# Designing a minibinder against the heme-degrading monooxygenase HmoA

HmoA is a bacterial monooxygenase that degrades heme. The site considered here is a helical stretch of its surface, with charged residues at either end and small or nonpolar residues between them.

Target sequence: MIHIWATVEIGDLEKFVGVFATAGARARRQHGSRSSRVFAVPGDPSQVRVLFEWDSREAFEGFLNDPEVRATMQSSGTVGRPDFLFLDALADLPG

Starting design, a minibinder of 81 residues: SRRLIRQNRLDLQDFLLAVRIALDMAERARQKDPGSEEGARRRPEMVANIVRVALRNLLAQARDFVEGLEEEARTGKPDDD

Folding the sequences together gives this model.
């Protein structure tokens, strides 16, 4: 299991959320996504951050290479290709 | 056949979750700017726009589901066989 910090530029937050929660969620589940947390950037409505938990890097790369996923991302108002930072969990801390 | 039904059931729950997410986003926006008249007008519009997109996706999947059943009925073969 891996974590991925995605930096995503969007043109329409409401469209992004609507697609991300429906067609996007279905596509992610089919490819091994375990969870997604979505964050706004204060003062910048064109920017979101997503923290993914995914089964493996190979599964995530398979997701990105699926043509249906690419079409879904284009229909969601995502601008260009998101940046992905792969992360290993170090610790879970209270507070 | 079971794949289409399973996807349709999952997307129905995804639609309901999208509605919950939209309402939560509106409540968070209200809490950050509770006295805003512009916010009071914009929050219902935001929810409606998100739900409209989610509903469009659900209807597209329901259409595909119905078309699959109609094909199965015409040929006598399940979709996943």
């Amino acid at each position: 299991m891996i974590h991925i910090w995605a930096t995503v530029e969007i043109g329409d937050l409401e469209k992004f959320v609507g697609v991300f929660a429906t067609a996007g969620a279905r596509a992610r589940r089919q490819h091994g996504s375990r969870s997604s947390r979505v964050f706004a950037v204060p003062g910048d409505p064109s920017q979101v951050r997503v923290l993914f938990e995914w089964d493996s890097r190979e599964a995530f790369e398979g997701f990105l290479n699926d043509p249906e996923v690419r079409a879904t991302m284009q229909s969601s108002g995502t601008v260009g290709r998101p940046d992905f930072l792969f992360l290993d969990a170090l610790a879970d801390l209270p507070g | 056949s079971r794949r289409l039904i399973r996807q349709n059931r999952l997307d129905l729950q995804d639609f309901l979750l999208a509605v919950r997410i939209a309402l939560d986003m509106a409540e968070r926006a209200r809490q950050k700017d509770p006295g805003s008249e512009e916010g009071a007008r914009r929050r219902p519009e935001m929810v409606a726009n998100i739900v409209r997109v989610a509903l469009r996706n659900l209807l597209a999947q329901a259409r595909d589901f119905v078309e699959g059943l109609e094909e199965e009925a015409r040929t006598g073969k399940p979709d996943d066989d």

The site runs from target Leu13 to Gln30. In the starting design, the binder's first helix forms salt bridges from Asp11 to target Arg26 and from Asp14 to target Arg29, and rests Met25 against target Val17. On the binder's second helix, Met46, Asn49 and Ile50 gather around target Glu14, Val53 lies over target Lys15, Gly18 and Val19, and Gln61 hydrogen-bonds to target Arg26.

All structures here are computer models, and every effect on binding is a prediction drawn from them, not a measurement. Each trial alters the best design so far, called the reference, and is compared with it.

1. What happens when binder Ile21 changes to Val and Met46 to Tyr? The variant ranks lower, and the starting design remains the reference. Ile21, on the first helix, only grazes target Val17 and Ala21, while Met46, on the second, lies against target Glu14. With a shorter side chain at one position and an aromatic ring at the other, the binder cannot be placed reliably on the target. There are thus no new contacts to read, and either change could be responsible.

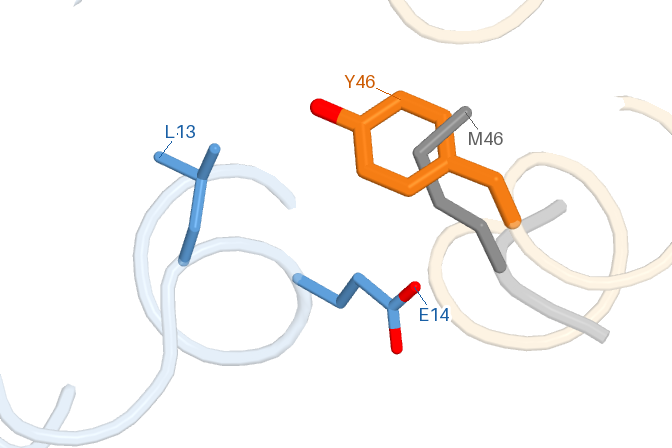
Binder Met46 to Tyr is shown near target Leu13 and Glu14, with the old side chain in gray, the new one in orange and target residues in blue. The close-ups each come from a single predicted structure, whose polar contacts are dashed; the description keeps to bonds found in a majority of the models.

2. How does binder Met46 to His fare on its own? It is predicted to bind more weakly and is dropped. The reference rests methionine against target Glu14, whereas the variant yields no dependable model of the complex. A flexible, nonpolar chain may follow the carbon stem of that glutamate better than a rigid, polar ring can.

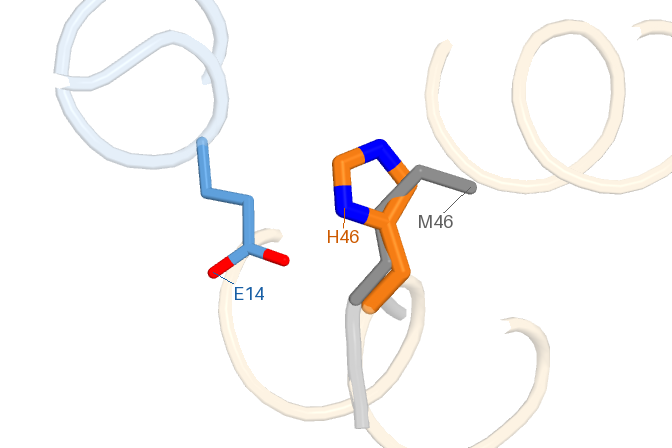
Binder Met46 to His is shown beside target Glu14.

3. Does changing Leu58 to Phe, on the binder's second helix, make a difference? The design ranks about the same, so the reference keeps leucine. Neither side chain makes lasting contact with the target, which probably explains why a larger hydrophobic group is tolerated without benefit.

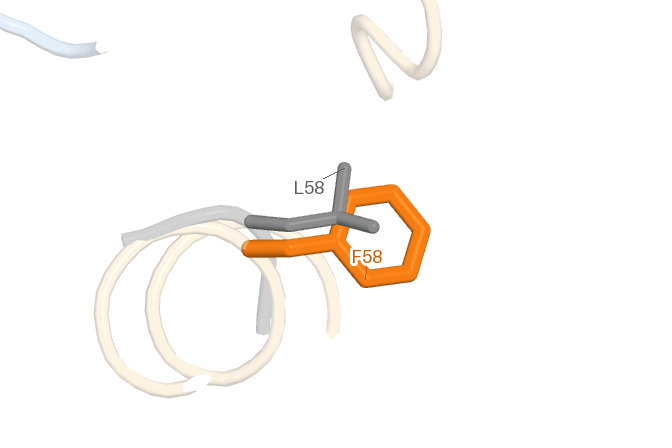
Binder Leu58 to Phe is shown, with no target residue near enough to draw.

4. What comes of changing Leu10 to Glu on the binder's first helix? This design ranks far higher and becomes the reference. Leucine has no stable partner on the target, but glutamate lies along target Arg29 and forms a salt bridge with it, joining binder Asp14 at that positive charge. Elsewhere, binder Asn57 gains a hydrogen bond to target Thr22, and binder Gln61 loses its hydrogen bond to target Arg26. The likely source of the gain is a polar side chain that can engage the arginine.

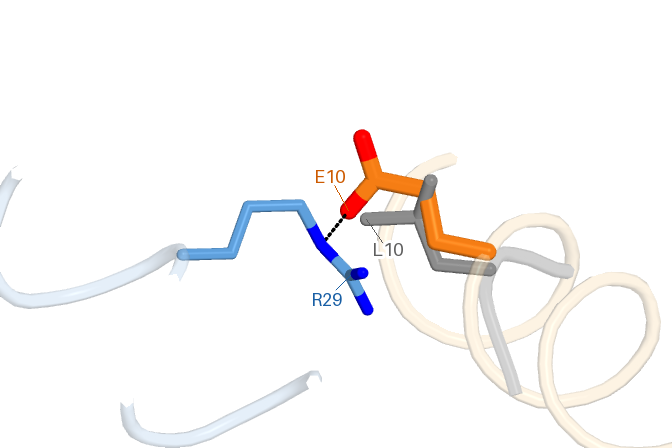
Binder Leu10 to Glu is shown with target Arg29.

5. What if binder Glu10 changes to Ser, together with Asp81 to Asn at the chain's end? Predicted binding is weaker, and neither change is kept. The short serine only brushes target Arg29, so the salt bridge from this position disappears, and binder Gln7 also loses its contact with target Arg26. Residue 81 sits in a loop and has no regular target contact in either form. Serine is the likelier cause, although this trial does not separate the changes.

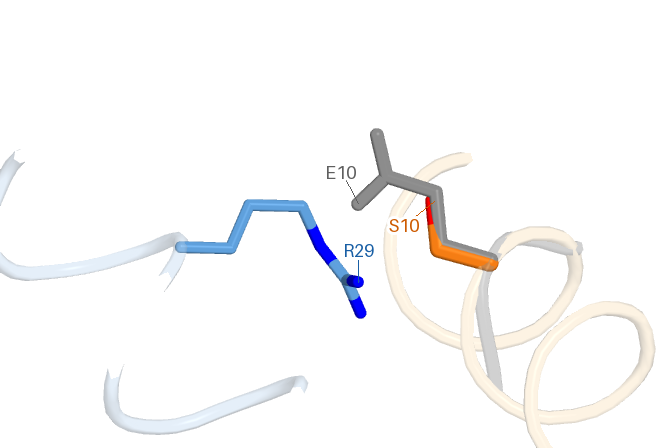
Binder Glu10 to Ser is shown with target Arg29.

6. Where does binder Met46 to Asn leave the design? It ranks far lower, so methionine stays. Asparagine still touches target Glu14 and even hydrogen-bonds to it, and binder Met25 picks up a contact with target Leu13. However, binder Asn49 loses its own hydrogen bond to Glu14. The design seems merely to move a bond between residues while giving up methionine's nonpolar surface, a reminder to check what a new contact displaces.

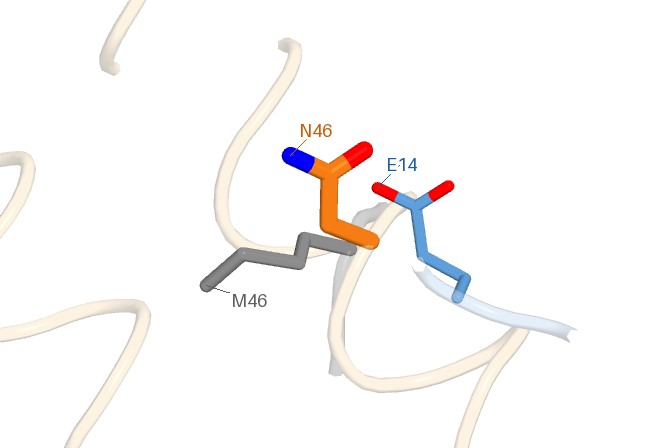
Binder Met46 to Asn is shown next to target Glu14.

7. What is the effect of Asp64 to Glu on the binder's second helix? The variant is predicted to bind more tightly and takes over as the reference. Aspartate scarcely reaches target Arg26, whereas glutamate forms a salt bridge with it. Both carry the same charge, so the benefit probably comes from the extra methylene group, which brings the carboxylate within pairing distance.

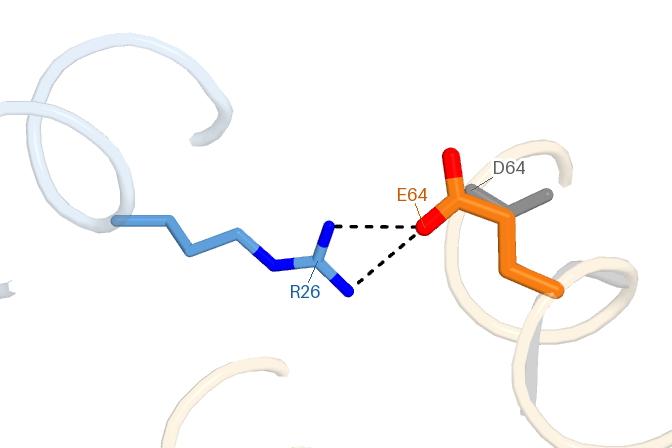
Binder Asp64 to Glu is shown with target Arg26.

8. How does the binder respond to Gln7 to Ala combined with Met46 to Trp? It ranks far lower, and both changes are discarded. In the reference, Gln7 on the first helix leans on target Arg26 and hydrogen-bonds to target Gln30, while Met46 meets target Glu14 at the opposite end of the site. The variant has no trustworthy bound arrangement. Alanine is presumably too short for glutamine's role and tryptophan may be too bulky for methionine's, but their shares of the loss are unknown.

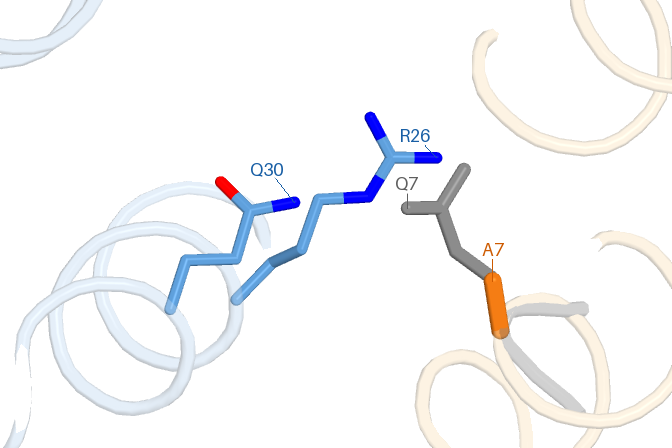
Binder Gln7 to Ala is shown near target Arg26 and Gln30, with the variant laid onto the earlier design's pose.

9. What follows from changing binder Asp11 to Trp and Asp14 to Thr? Much weaker binding is predicted, and the reference stands. These first-helix aspartates form salt bridges with target Arg26 and Arg29, respectively. Neither replacement is charged, and the variant's position on the target becomes uncertain. Lost charge pairing is a plausible reason, though the size of tryptophan or threonine's poorer fit to a helix could also contribute.

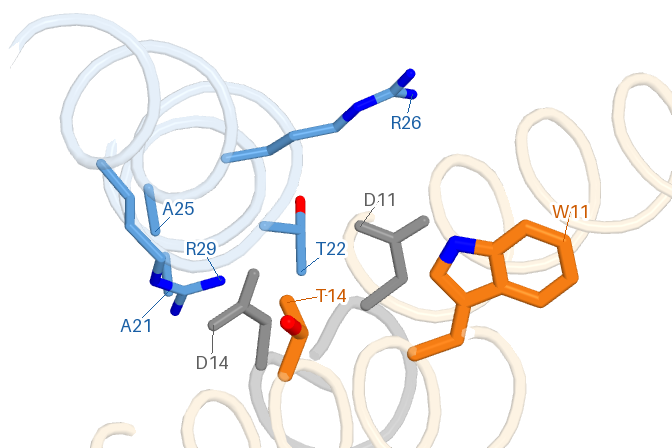
Binder Asp11 to Trp and Asp14 to Thr are shown with target Ala21, Thr22, Ala25, Arg26 and Arg29.

10. Does it matter if binder Glu10 changes to Gln? The ranking is essentially unchanged, and glutamate is retained. Glutamine has the same reach and still lies along target Arg29, with a hydrogen bond replacing the salt bridge. This suggests that a polar contact with the arginine is enough here, even without a negative charge.

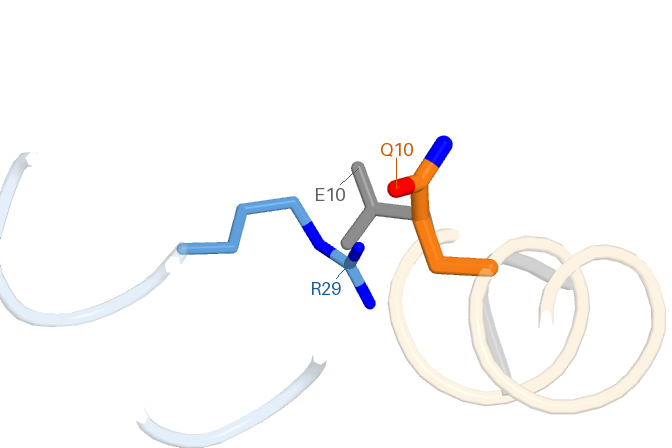
Binder Glu10 to Gln is shown beside target Arg29.

11. What do Leu58 to Phe and Gln61 to Met do together on the binder's second helix? The pair ranks higher, and both changes enter the reference. Gln61 rests against target Arg26 but no longer hydrogen-bonds to it. Methionine keeps that contact and also reaches target Ala23, and a nonpolar chain suits both the alanine's methyl group and the arginine's carbon stem. Phe58 still has no consistent target contact and is neutral by itself in trial 3, so Met61 probably supplies the gain.

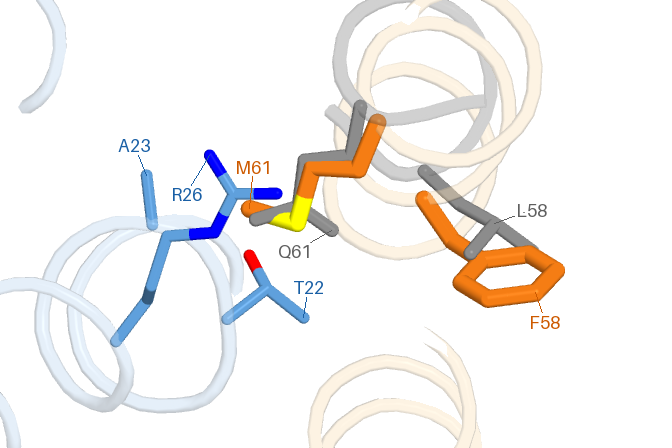
Binder Gln61 to Met and Leu58 to Phe are shown with target Thr22, Ala23 and Arg26.

12. How does binder Gln7 to Trp compare with the reference? It is predicted to bind much more weakly and is set aside. Glutamine sits against target Arg26, but tryptophan, for all its size, hardly meets it. A new contact between binder Val53 and target Lys15 does not make up the difference. The rigid ring may fit poorly beside the arginine, though these modest shifts do not fully explain so large a drop.

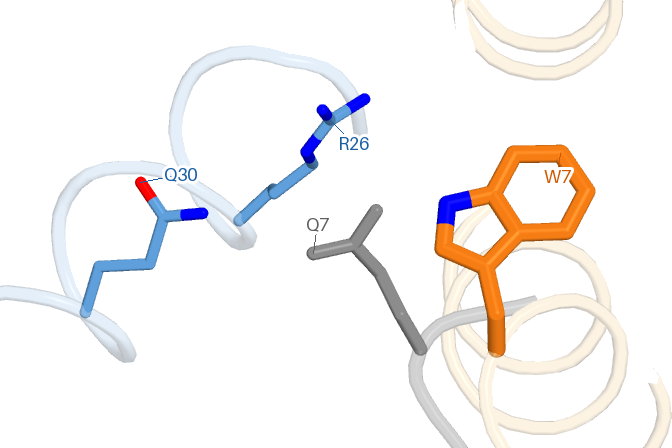
Binder Gln7 to Trp is shown near target Arg26 and Gln30.

13. What results from binder Glu10 to Asp along with Asn57 to His? The variant ranks about level with the reference, which stays as it is. The shorter aspartate makes only glancing contact with target Arg29. On the second helix, histidine trades asparagine's hydrogen bond to target Thr22 for contact with target Val19 and Ala23, while binder Val53 shifts from target Val19 toward Lys15. A loss at one position may offset a gain at the other, or both changes may matter little.

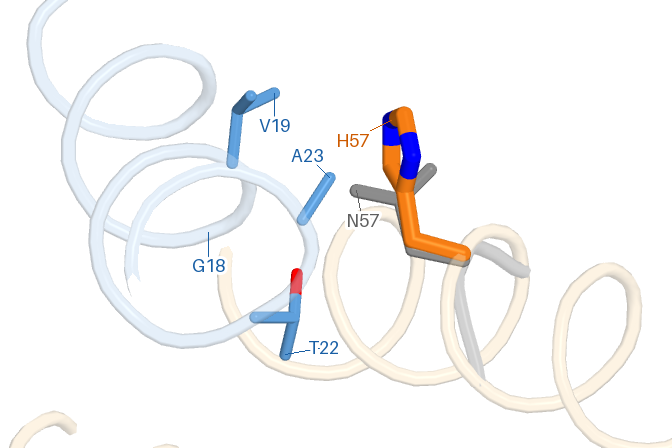
Binder Asn57 to His is shown with target Gly18, Val19, Thr22 and Ala23.

14. What if binder Glu10 changes to Leu and Val53 to Thr? The design ranks far lower and is not carried forward. Leucine lets go of target Arg29, and the more polar threonine touches target Lys15 and Gly18 where valine covers Gly18 and Val19. The binder also loses Gln7's contact and Asp11's salt bridge with target Arg26, plus Asn57's hydrogen bond to target Thr22. Undoing the change from trial 4 could account for much of this, so threonine's own effect remains unclear.

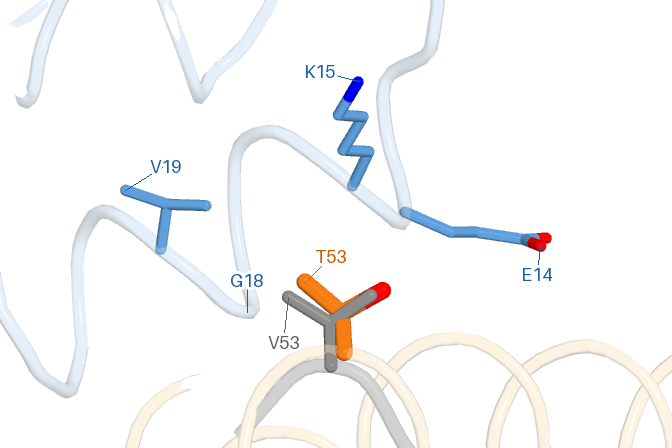
Binder Val53 to Thr is shown with target Glu14, Lys15, Gly18 and Val19.

15. How does Ala54 to Gln, on the binder's second helix, turn out? Predicted binding is far weaker, so alanine remains. Its methyl group lightly touches target Gly18 and Thr22 in the middle of the site, and with glutamine there the modelled binder finds no reliable placement. The helices probably approach too closely here to admit a long side chain. A light contact need not mean there is room to fill.

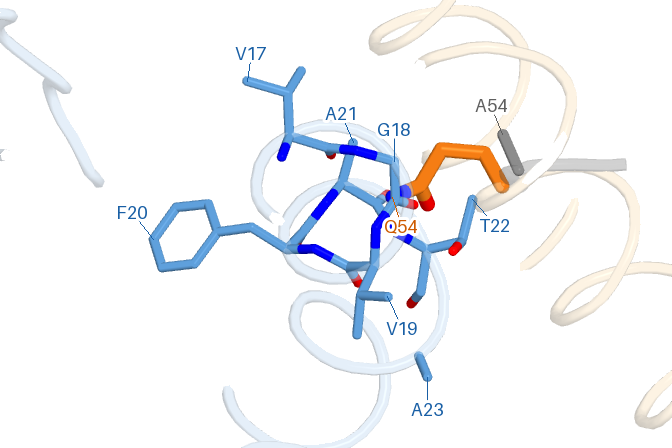
Binder Ala54 to Gln is shown by target Val17 through Ala23, with the variant laid onto the earlier design's pose.

16. What does changing Ile50 to Leu do on the binder's second helix? The ranking hardly moves, and the reference keeps isoleucine. Leucine preserves the contacts with target Glu14 and Val17 and adds Gly18. Binder Gln7 gains a hydrogen bond to target Gln30 and binder Val53 meets target Lys15, but binder Asn49 loses its hydrogen bond to target Glu14. These equally sized hydrophobic residues appear to serve about equally well.

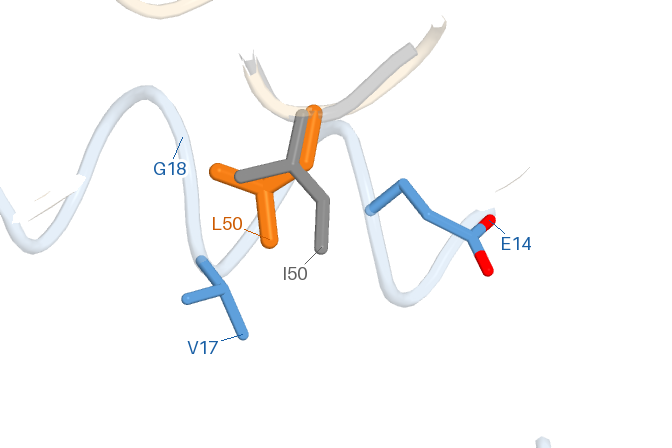
Binder Ile50 to Leu is shown with target Glu14, Val17 and Gly18.

The best design overall comes from trial 11 and carries Leu10 to Glu, Leu58 to Phe, Gln61 to Met and Asp64 to Glu. It ranks far higher than the starting design, and its interface is predicted with confidence.

Final sequence: SRRLIRQNREDLQDFLLAVRIALDMAERARQKDPGSEEGARRRPEMVANIVRVALRNFLAMAREFVEGLEEEARTGKPDDD

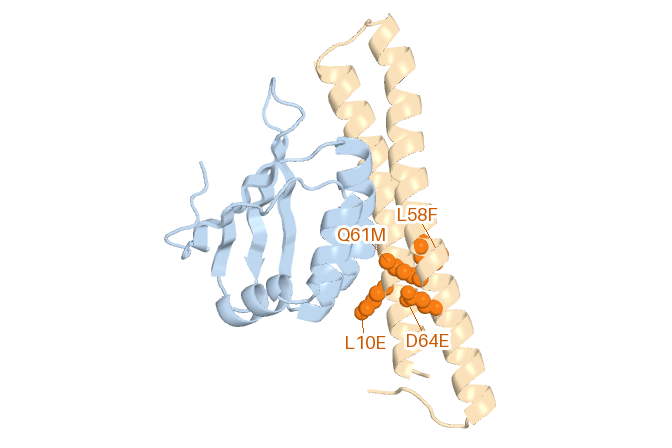
The whole final complex is shown with the target in pale blue, the binder in pale orange and the side chains that differ from the start as orange spheres.

Against this target, the predictions favor a binder that surrounds target Arg26 and Arg29 with acidic or polar side chains long enough to reach them. Binder Asp11 and Glu64 pair with Arg26, while binder Glu10 and Asp14 pair with Arg29, and glutamine does about as well at position 10. Binder Gln7 and Met61 flank Arg26, with the methionine extending to target Ala23.

Along the rest of the site, the favored design is largely nonpolar. Binder Met25 and Ile50 cover target Val17, with leucine an equal option at position 50, and binder Val53 covers target Gly18 and Val19 next to the small Ala54. Binder Met46 lies against target Glu14, while binder Asn49 and Asn57 hydrogen-bond to target Glu14 and Thr22, respectively.

In the binder, the predictions argue against tryptophan at position 7, leucine at 10, glutamine at 54, and replacing Asp11 and Asp14 together with uncharged residues. They also favor keeping Met46, since histidine and asparagine each rank lower there, as do the paired changes that include tyrosine or tryptophan.